The site on Bacillus subtilis dihydrofolate reductase poses a mixed chemical problem. Its cleft is lined with greasy side chains, exposed backbone and an acidic group, while its rim carries both positive and negative charges. A binder has to fit these surfaces and compensate the polar groups it strips of water.

Target sequence: MISFIFAMDANRLIGKDNDLPWHLPNDLAYFKKITSGHSIIMGRKTFESIGRPLPNRKNIVVTSAPDSEFQGCTVVSSLKDVLDICSGPEECFVIGGAQLYTDLFPYADRLYMTKIHHEFEGDRHFPEFDESNWKLVSSEQGTKDEKNPYDYEFLMYEKKNSSKAGGF

Starting nanobody: EVQLVESGGGVVQPGGSLRLSCAASGFTFGNRPMYWYRQAAGIERELIASIADESFTFYVDSVKGRFTISRDNSENTMYLQMNSLRAEDTGLYYCAKFLGDGDDDYFFPSRGARVWGQGTLVTVSS

Computed backbone of the complex, before any changes:
Amino acid sequence: MISFIFAMDANRLIGKDNDLPWHLPNDLAYFKKITSGHSIIMGRKTFESIGRPLPNRKNIVVTSAPDSEFQGCTVVSSLKDVLDICSGPEECFVIGGAQLYTDLFPYADRLYMTKIHHEFEGDRHFPEFDESNWKLVSSEQGTKDEKNPYDYEFLMYEKKNSSKAGGF
Amino acid sequence: EVQLVESGGGVVQPGGSLRLSCAASGFTFGNRPMYWYRQAAGIERELIASIADESFTFYVDSVKGRFTISRDNSENTMYLQMNSLRAEDTGLYYCAKFLGDGDDDYFFPSRGARVWGQGTLVTVSS
């Protein structure tokens, strides 16, 4: 089972200049809560930006580079390998980057979306997708406070049809 | 209150060496992942090296074998030893950490903002 987990603003922004224009500690805590005990799937550049395996998760790094080894990670060279590893009922979480979201989106079963109700400036966006193919299953209003100074929601969507994801 | 201060930049000939330092304060330095980025003119900042728990270091291919990242937790300082410098290494060098206070590494780059230093300029020219 393939799940996506990401945070975005009101205009689908997911980053700026290899950074974020927001700081939202409650979203980081949510990410840890949702992904702990599961497999996480990331591109090479995303792993490089973290700098080590995230603890309490199986770290899967997708790269076409030959002879790549990352201590504490499972390294795979194709999207087919990801689909094979994640073919069972257990959730695998795609955590980015943007190209990996784009490439794996046809196979996504669930979306864990943190939606921030603010417009930031930036240069990386989550791919546009047809929301009519997705059913909102849960919504939790985030707590706004001094450390989390935005309105935001934790949303979970499930794909409506089990028809093959290759139909876009 | 978090402060990252880079030093050690300068002008050097191709094939030369420099050692950069990042003095850190305002947080528990400990096992926090620390990062070196560089920014050449007209290019967005790129990650070049990272260090977490003493045992975990990472380098991008363009610097692997030439640069060595290290840290001294007793001095709250991270280092970048740069050898065999090339013209392509010219740029502004930043140290960085994730903004959050956690002792574990549950922060993910696309979900956690960074704290940046002011940068130190490295110029490689003949």

All structures and binding changes here come from computation, and none has been measured. Numbering is sequential along each chain and follows no antibody scheme. Swaps are always in the binder, and each trial is compared with the incumbent, the best design so far.

## Trial 1: positions 55 and 109

The swaps are S55->L in CDR2 and P109->W in CDR3. S55 grazes target Q71, and P109 rests on target S49 and I50. Per the model, the pair probably lowers affinity slightly.

W109 lies against target N18, D19 and S49, while framework salt bridges to target D17 and R124 disappear. The bulky indole may disturb the neighbouring fit.

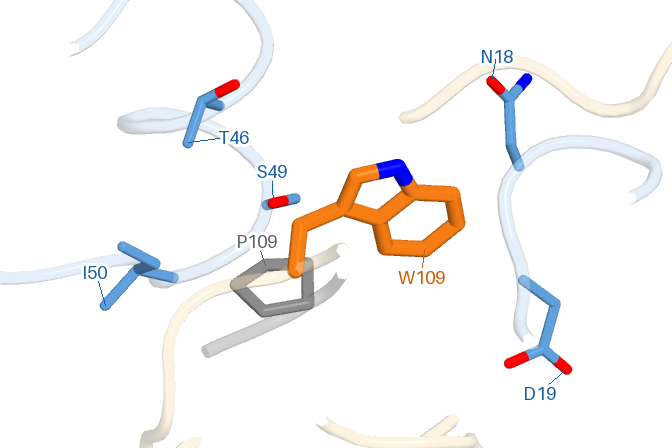
P109->W with target N18, D19, S49 and I50, showing the old side chain gray, the new one orange and target residues blue. Only one of the repeated predictions is pictured each time, with dashes for its possible hydrogen bonds; the discussion ignores those that don't recur across predictions.

## Trial 2: positions 56, 98 and 113

F56->I, F98->Y and A113->L come together. F56 contacts target R52, P53 and Q71, F98 skims target S49, and A113 brushes target D19, L20 and W22. The predicted effect on binding is unfavorable.

No reliable pose emerges, so contacts cannot explain the loss.

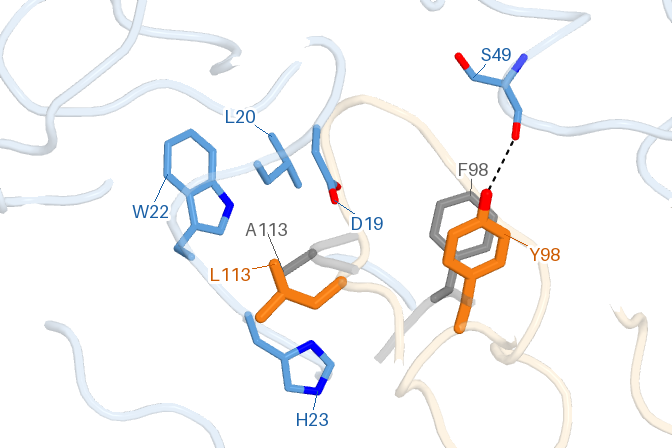
A113->L and F98->Y with target D19, L20, W22, H23 and S49.

## Trial 3: positions 57 and 113

T57->I changes a residue with no lasting target contact, and A113->G removes the methyl near target D19, L20 and W22. The binder is expected to end up binding worse.

Its placement is again uncertain. Glycine may loosen CDR3, but either swap could be responsible.

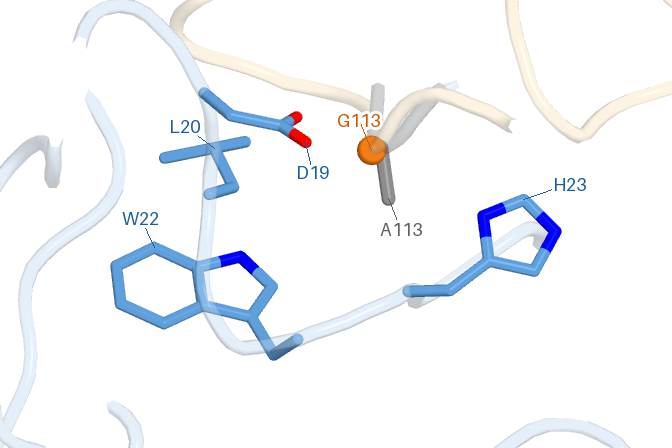
A113->G with target D19, L20, W22 and H23.

## Trial 4: position 99

L99->R replaces a CDR3 leucine lying against target H23. This variant's modelled binding is slightly stronger than the incumbent's, so the swap is kept.

R99 meets the same histidine. A long side chain with a polar tip may suit that ring a little better.

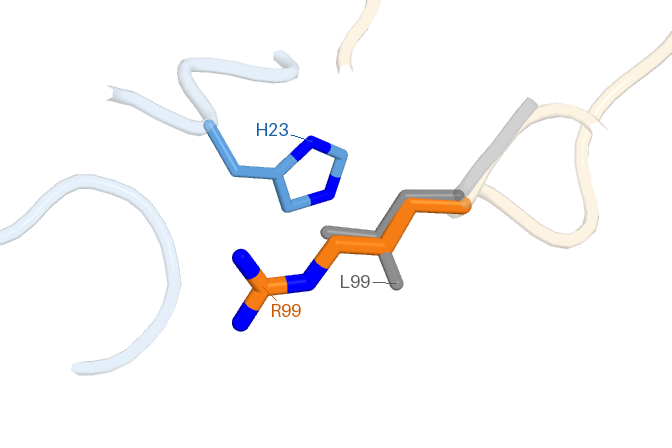
L99->R with target H23.

## Trial 5: position 98

F98->Q removes a ring that only skims target S49. By prediction, the binder holds the target much as before, and F98 stays.

Q98 finds no steady partner, and binder Y106 moves from target L28 to R52. The ring at 98 probably adds little direct binding.

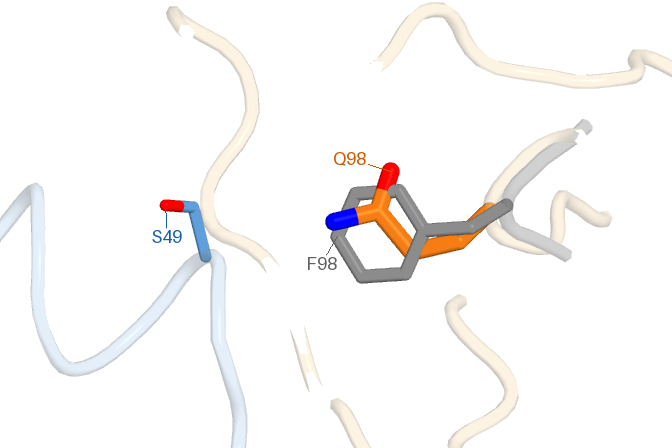
F98->Q with target S49.

## Trial 6: positions 56, 106 and 113

The swaps are F56->Y, Y106->D and A113->S. In the incumbent, F56 touches target P53, Y106 touches target L28, and A113 lies loosely by target D19, L20, W22 and H23. The model suggests that the set boosts affinity, and all three carry forward.

Y56 contacts target R52, P53 and Q71 and hydrogen-bonds to the Q71 backbone. S113 bonds to the backbone of target W22, while D106 sits against target K32 and P55. The added hydroxyls plausibly help by pairing with backbone groups, though no swap is isolated.

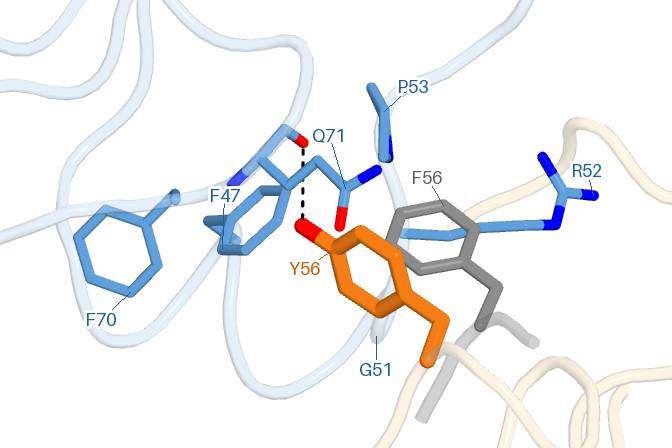
F56->Y with target R52, P53 and Q71.

## Trial 7: positions 100, 109 and 114

G100->L, P109->N and R114->N all alter CDR3. G100 grazes target H23, P109 rests on target S49, and R114 hydrogen-bonds with target D19 and S49. The computed effect is strongly unfavorable.

The complex has no dependable geometry. Replacing both a glycine and a proline may reshape the loop, and shortening R114 may cost its contacts.

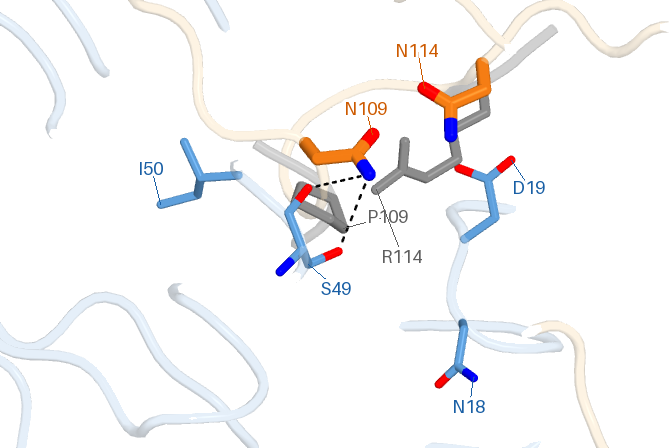
P109->N and R114->N with target N18, D19, S49 and I50.

## Trial 8: positions 56, 99 and 112

This trial combines Y56->N, R99->L and G112->R. Y56 lies on target R52, P53 and Q71, R99 meets target H23, and G112 brushes target D19, L20 and L28. The binder ends up with far worse predicted binding.

The pose shifts, leaving N56 and L99 with only glancing contacts and R112 against target P21 and W22. Losing the aromatic ring and adding bulk at a glycine could both contribute.

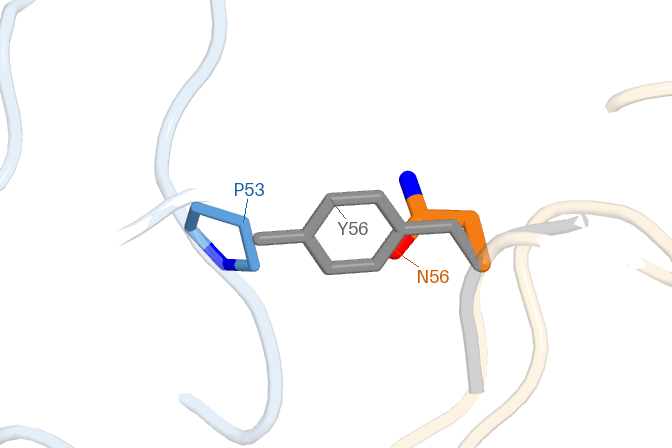
Y56->N with target P53, the old binder laid onto the new pose.

## Trial 9: positions 108, 109 and 111

The swaps are F108->L, P109->R and R111->L. F108 touches target F31 and I95, and P109 touches target S49. R111 reaches target I5, F6 and F31, bonding to the F6 backbone and forming a salt bridge with target D27. Modelled binding is on par with that of the incumbent, which stays.

L111 settles against target F31, I50 and L54, L108 meets target L28, and R109 has no stable partner. Binder D53 gains a salt bridge to target R52. These contacts may offset the lost charge pair, suggesting that the cleft also accepts a hydrophobic filling.

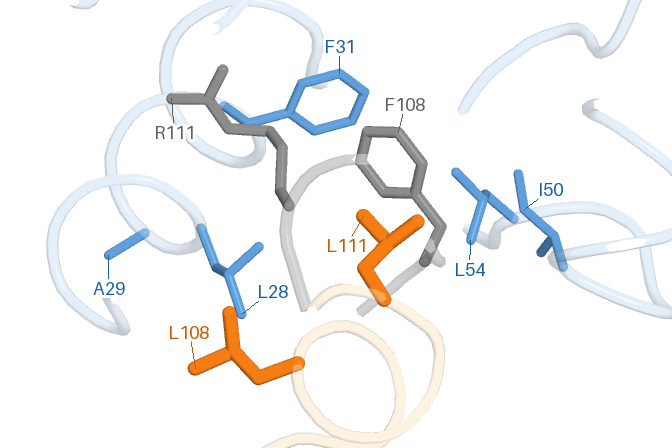
R111->L and F108->L with target L28, F31, I50 and L54, the old binder laid onto the new pose.

## Trial 10: position 99

R99->S shortens the side chain lying on target H23. The swap is predicted to make the binder bind worse.

S99 hydrogen-bonds to that histidine, but the packing is gone, and binder R111 loses contact with target F31. Given the order of arginine over both leucine and serine, reach combined with polarity seems more useful here than a hydrogen bond alone.

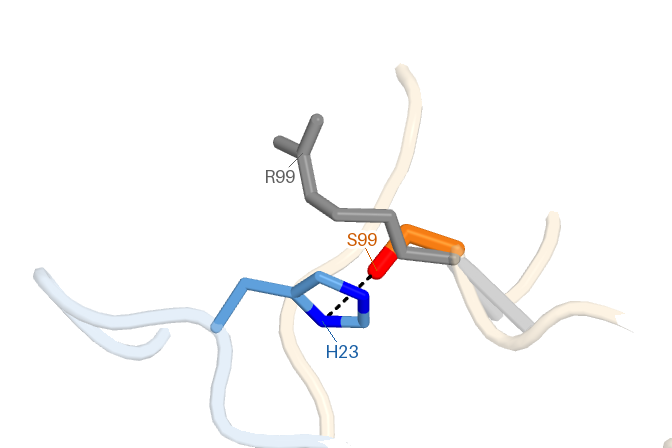
R99->S with target H23.

## Trial 11: positions 33, 105 and 111

P33->Y in CDR1 joins D105->Y and R111->E. P33 contacts target R52, D105 forms a salt bridge with it, and R111 pairs with target D27. Per the model, affinity probably falls sharply.

In a shifted pose, Y33 still touches target R52, but Y105 loses it. E111 leaves the arginine's partners for a backbone hydrogen bond with target L20. Repulsion from target D27 is a plausible cause, confounded by the lost D105 bridge.

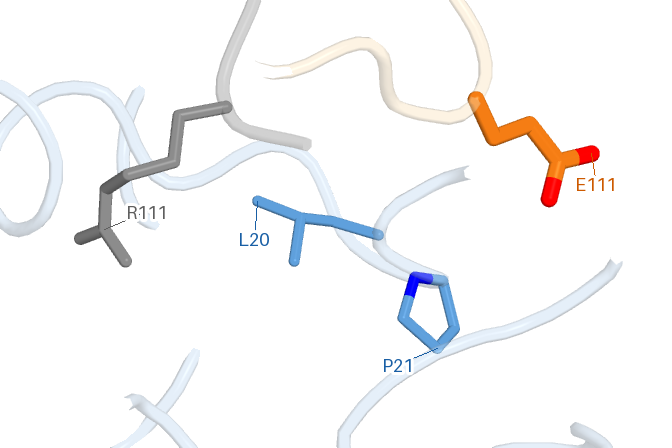
R111->E with target L20 and P21, the old binder laid onto the new pose.

## Trial 12: positions 58 and 108

F58->R replaces a CDR2 ring on target E48, and F108->N replaces one on target F31 and I95. The computed effect on binding is favorable, and both swaps enter the incumbent.

R58 stretches along target F47, G51 and E69 and bonds to the E69 backbone, despite the like charge of nearby target R44. N108 still touches target F31. Arginine may suit this partly acidic rim, although the credit cannot be divided.

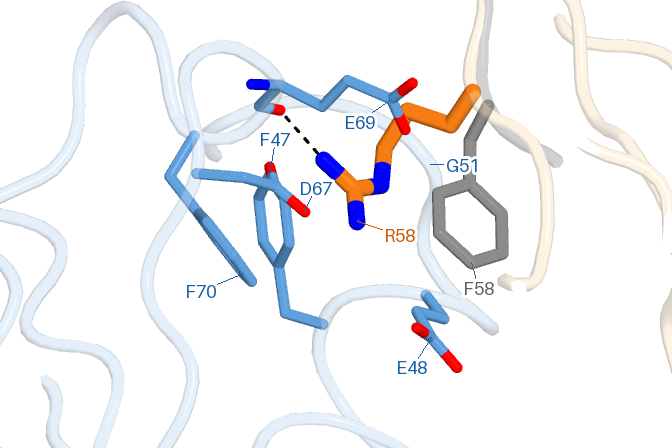
F58->R with target F47, E48, G51 and E69.

## Trial 13: positions 59, 106 and 110

The swaps are Y59->K, D106->W and S110->Y. Y59 skims target E69, D106 forms salt bridges with target K32 and R57, and S110 brushes target A7, L20 and I95. The binder is expected to bind slightly better, and all three are kept.

K59 remains peripheral, and W106 leans on target K32 without the bridges. Y110 fits against target T46, G96 and G97, while binder R111 gains a hydrogen bond to target T114. Fuller packing may just outweigh the lost charge pairs.

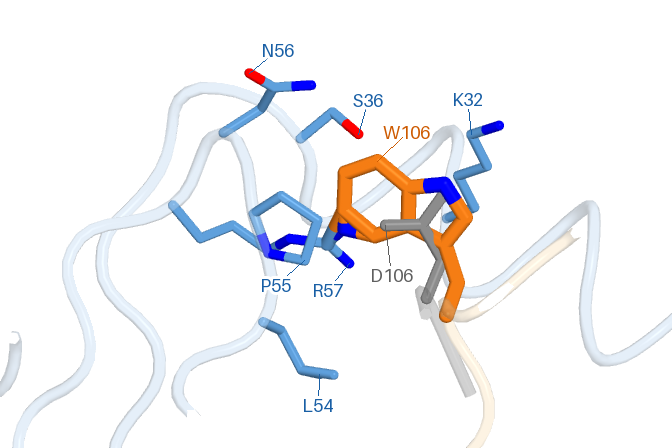
D106->W with target K32, P55 and R57.

## Trial 14: positions 108 and 110

N108->D changes the amide beside target F31 and I50, and Y110->P removes the ring on target T46, G96 and G97. This variant's predicted binding is weaker than the incumbent's.

D108 gains a salt bridge to target R57, but P110 touches only target I50, and binder R111 loses packing with target I5 and D27. Vacated space, a constrained backbone or a partly buried charge could each be responsible.

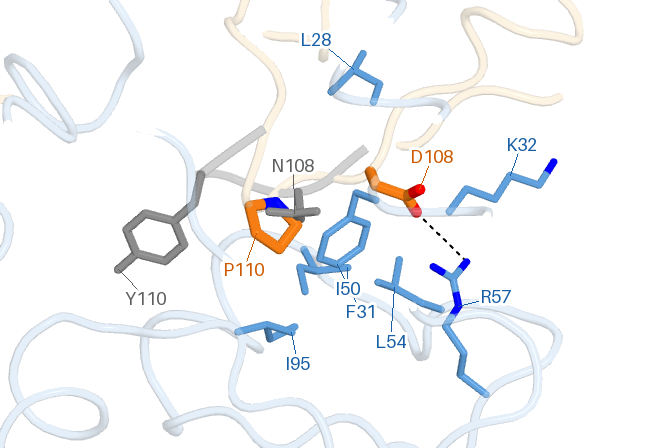
Y110->P and N108->D with target F31, I50 and R57.

## The resulting design

The best design is that of trial 13, with far better predicted binding than the start and a confidently modelled interface. It carries F56->Y, F58->R, Y59->K, L99->R, Y106->W (by way of aspartate), F108->N, S110->Y and A113->S.

Final sequence: EVQLVESGGGVVQPGGSLRLSCAASGFTFGNRPMYWYRQAAGIERELIASIADESYTRKVDSVKGRFTISRDNSENTMYLQMNSLRAEDTGLYYCAKFRGDGDDDWFNPYRGSRVWGQGTLVTVSS

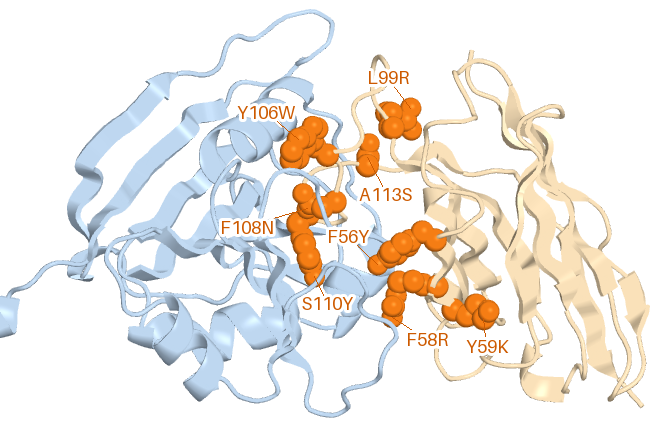
The final complex, with the target pale blue, the binder pale orange and side chains that differ from the start as orange spheres.

## What this target wants

The predictions favor a CDR3 that fills the cleft: arginine at 111 paired with target D27, tyrosine at 110 against target G96 and G97, and an uncharged residue at 108 beside target F31. Leucine at 111 is tolerated alongside neighbouring swaps. Around the rim, they favor an aromatic at 56 and a small residue at 113, each with a hydroxyl for target backbone, plus arginines at 58 and 99. Unchanged binder residues complete the interface, with Y35 and P109 on target I50, R114 and W116 on target D19, and framework charges pairing with target D17, R44 and R124.

The predictions argue against serine at 99, acids at 108 or 111, loss of the ring at 56 or 110, and bulk at 100, 112 or 113. Only the first of these warnings rests on a lone swap, so the others are more tentative.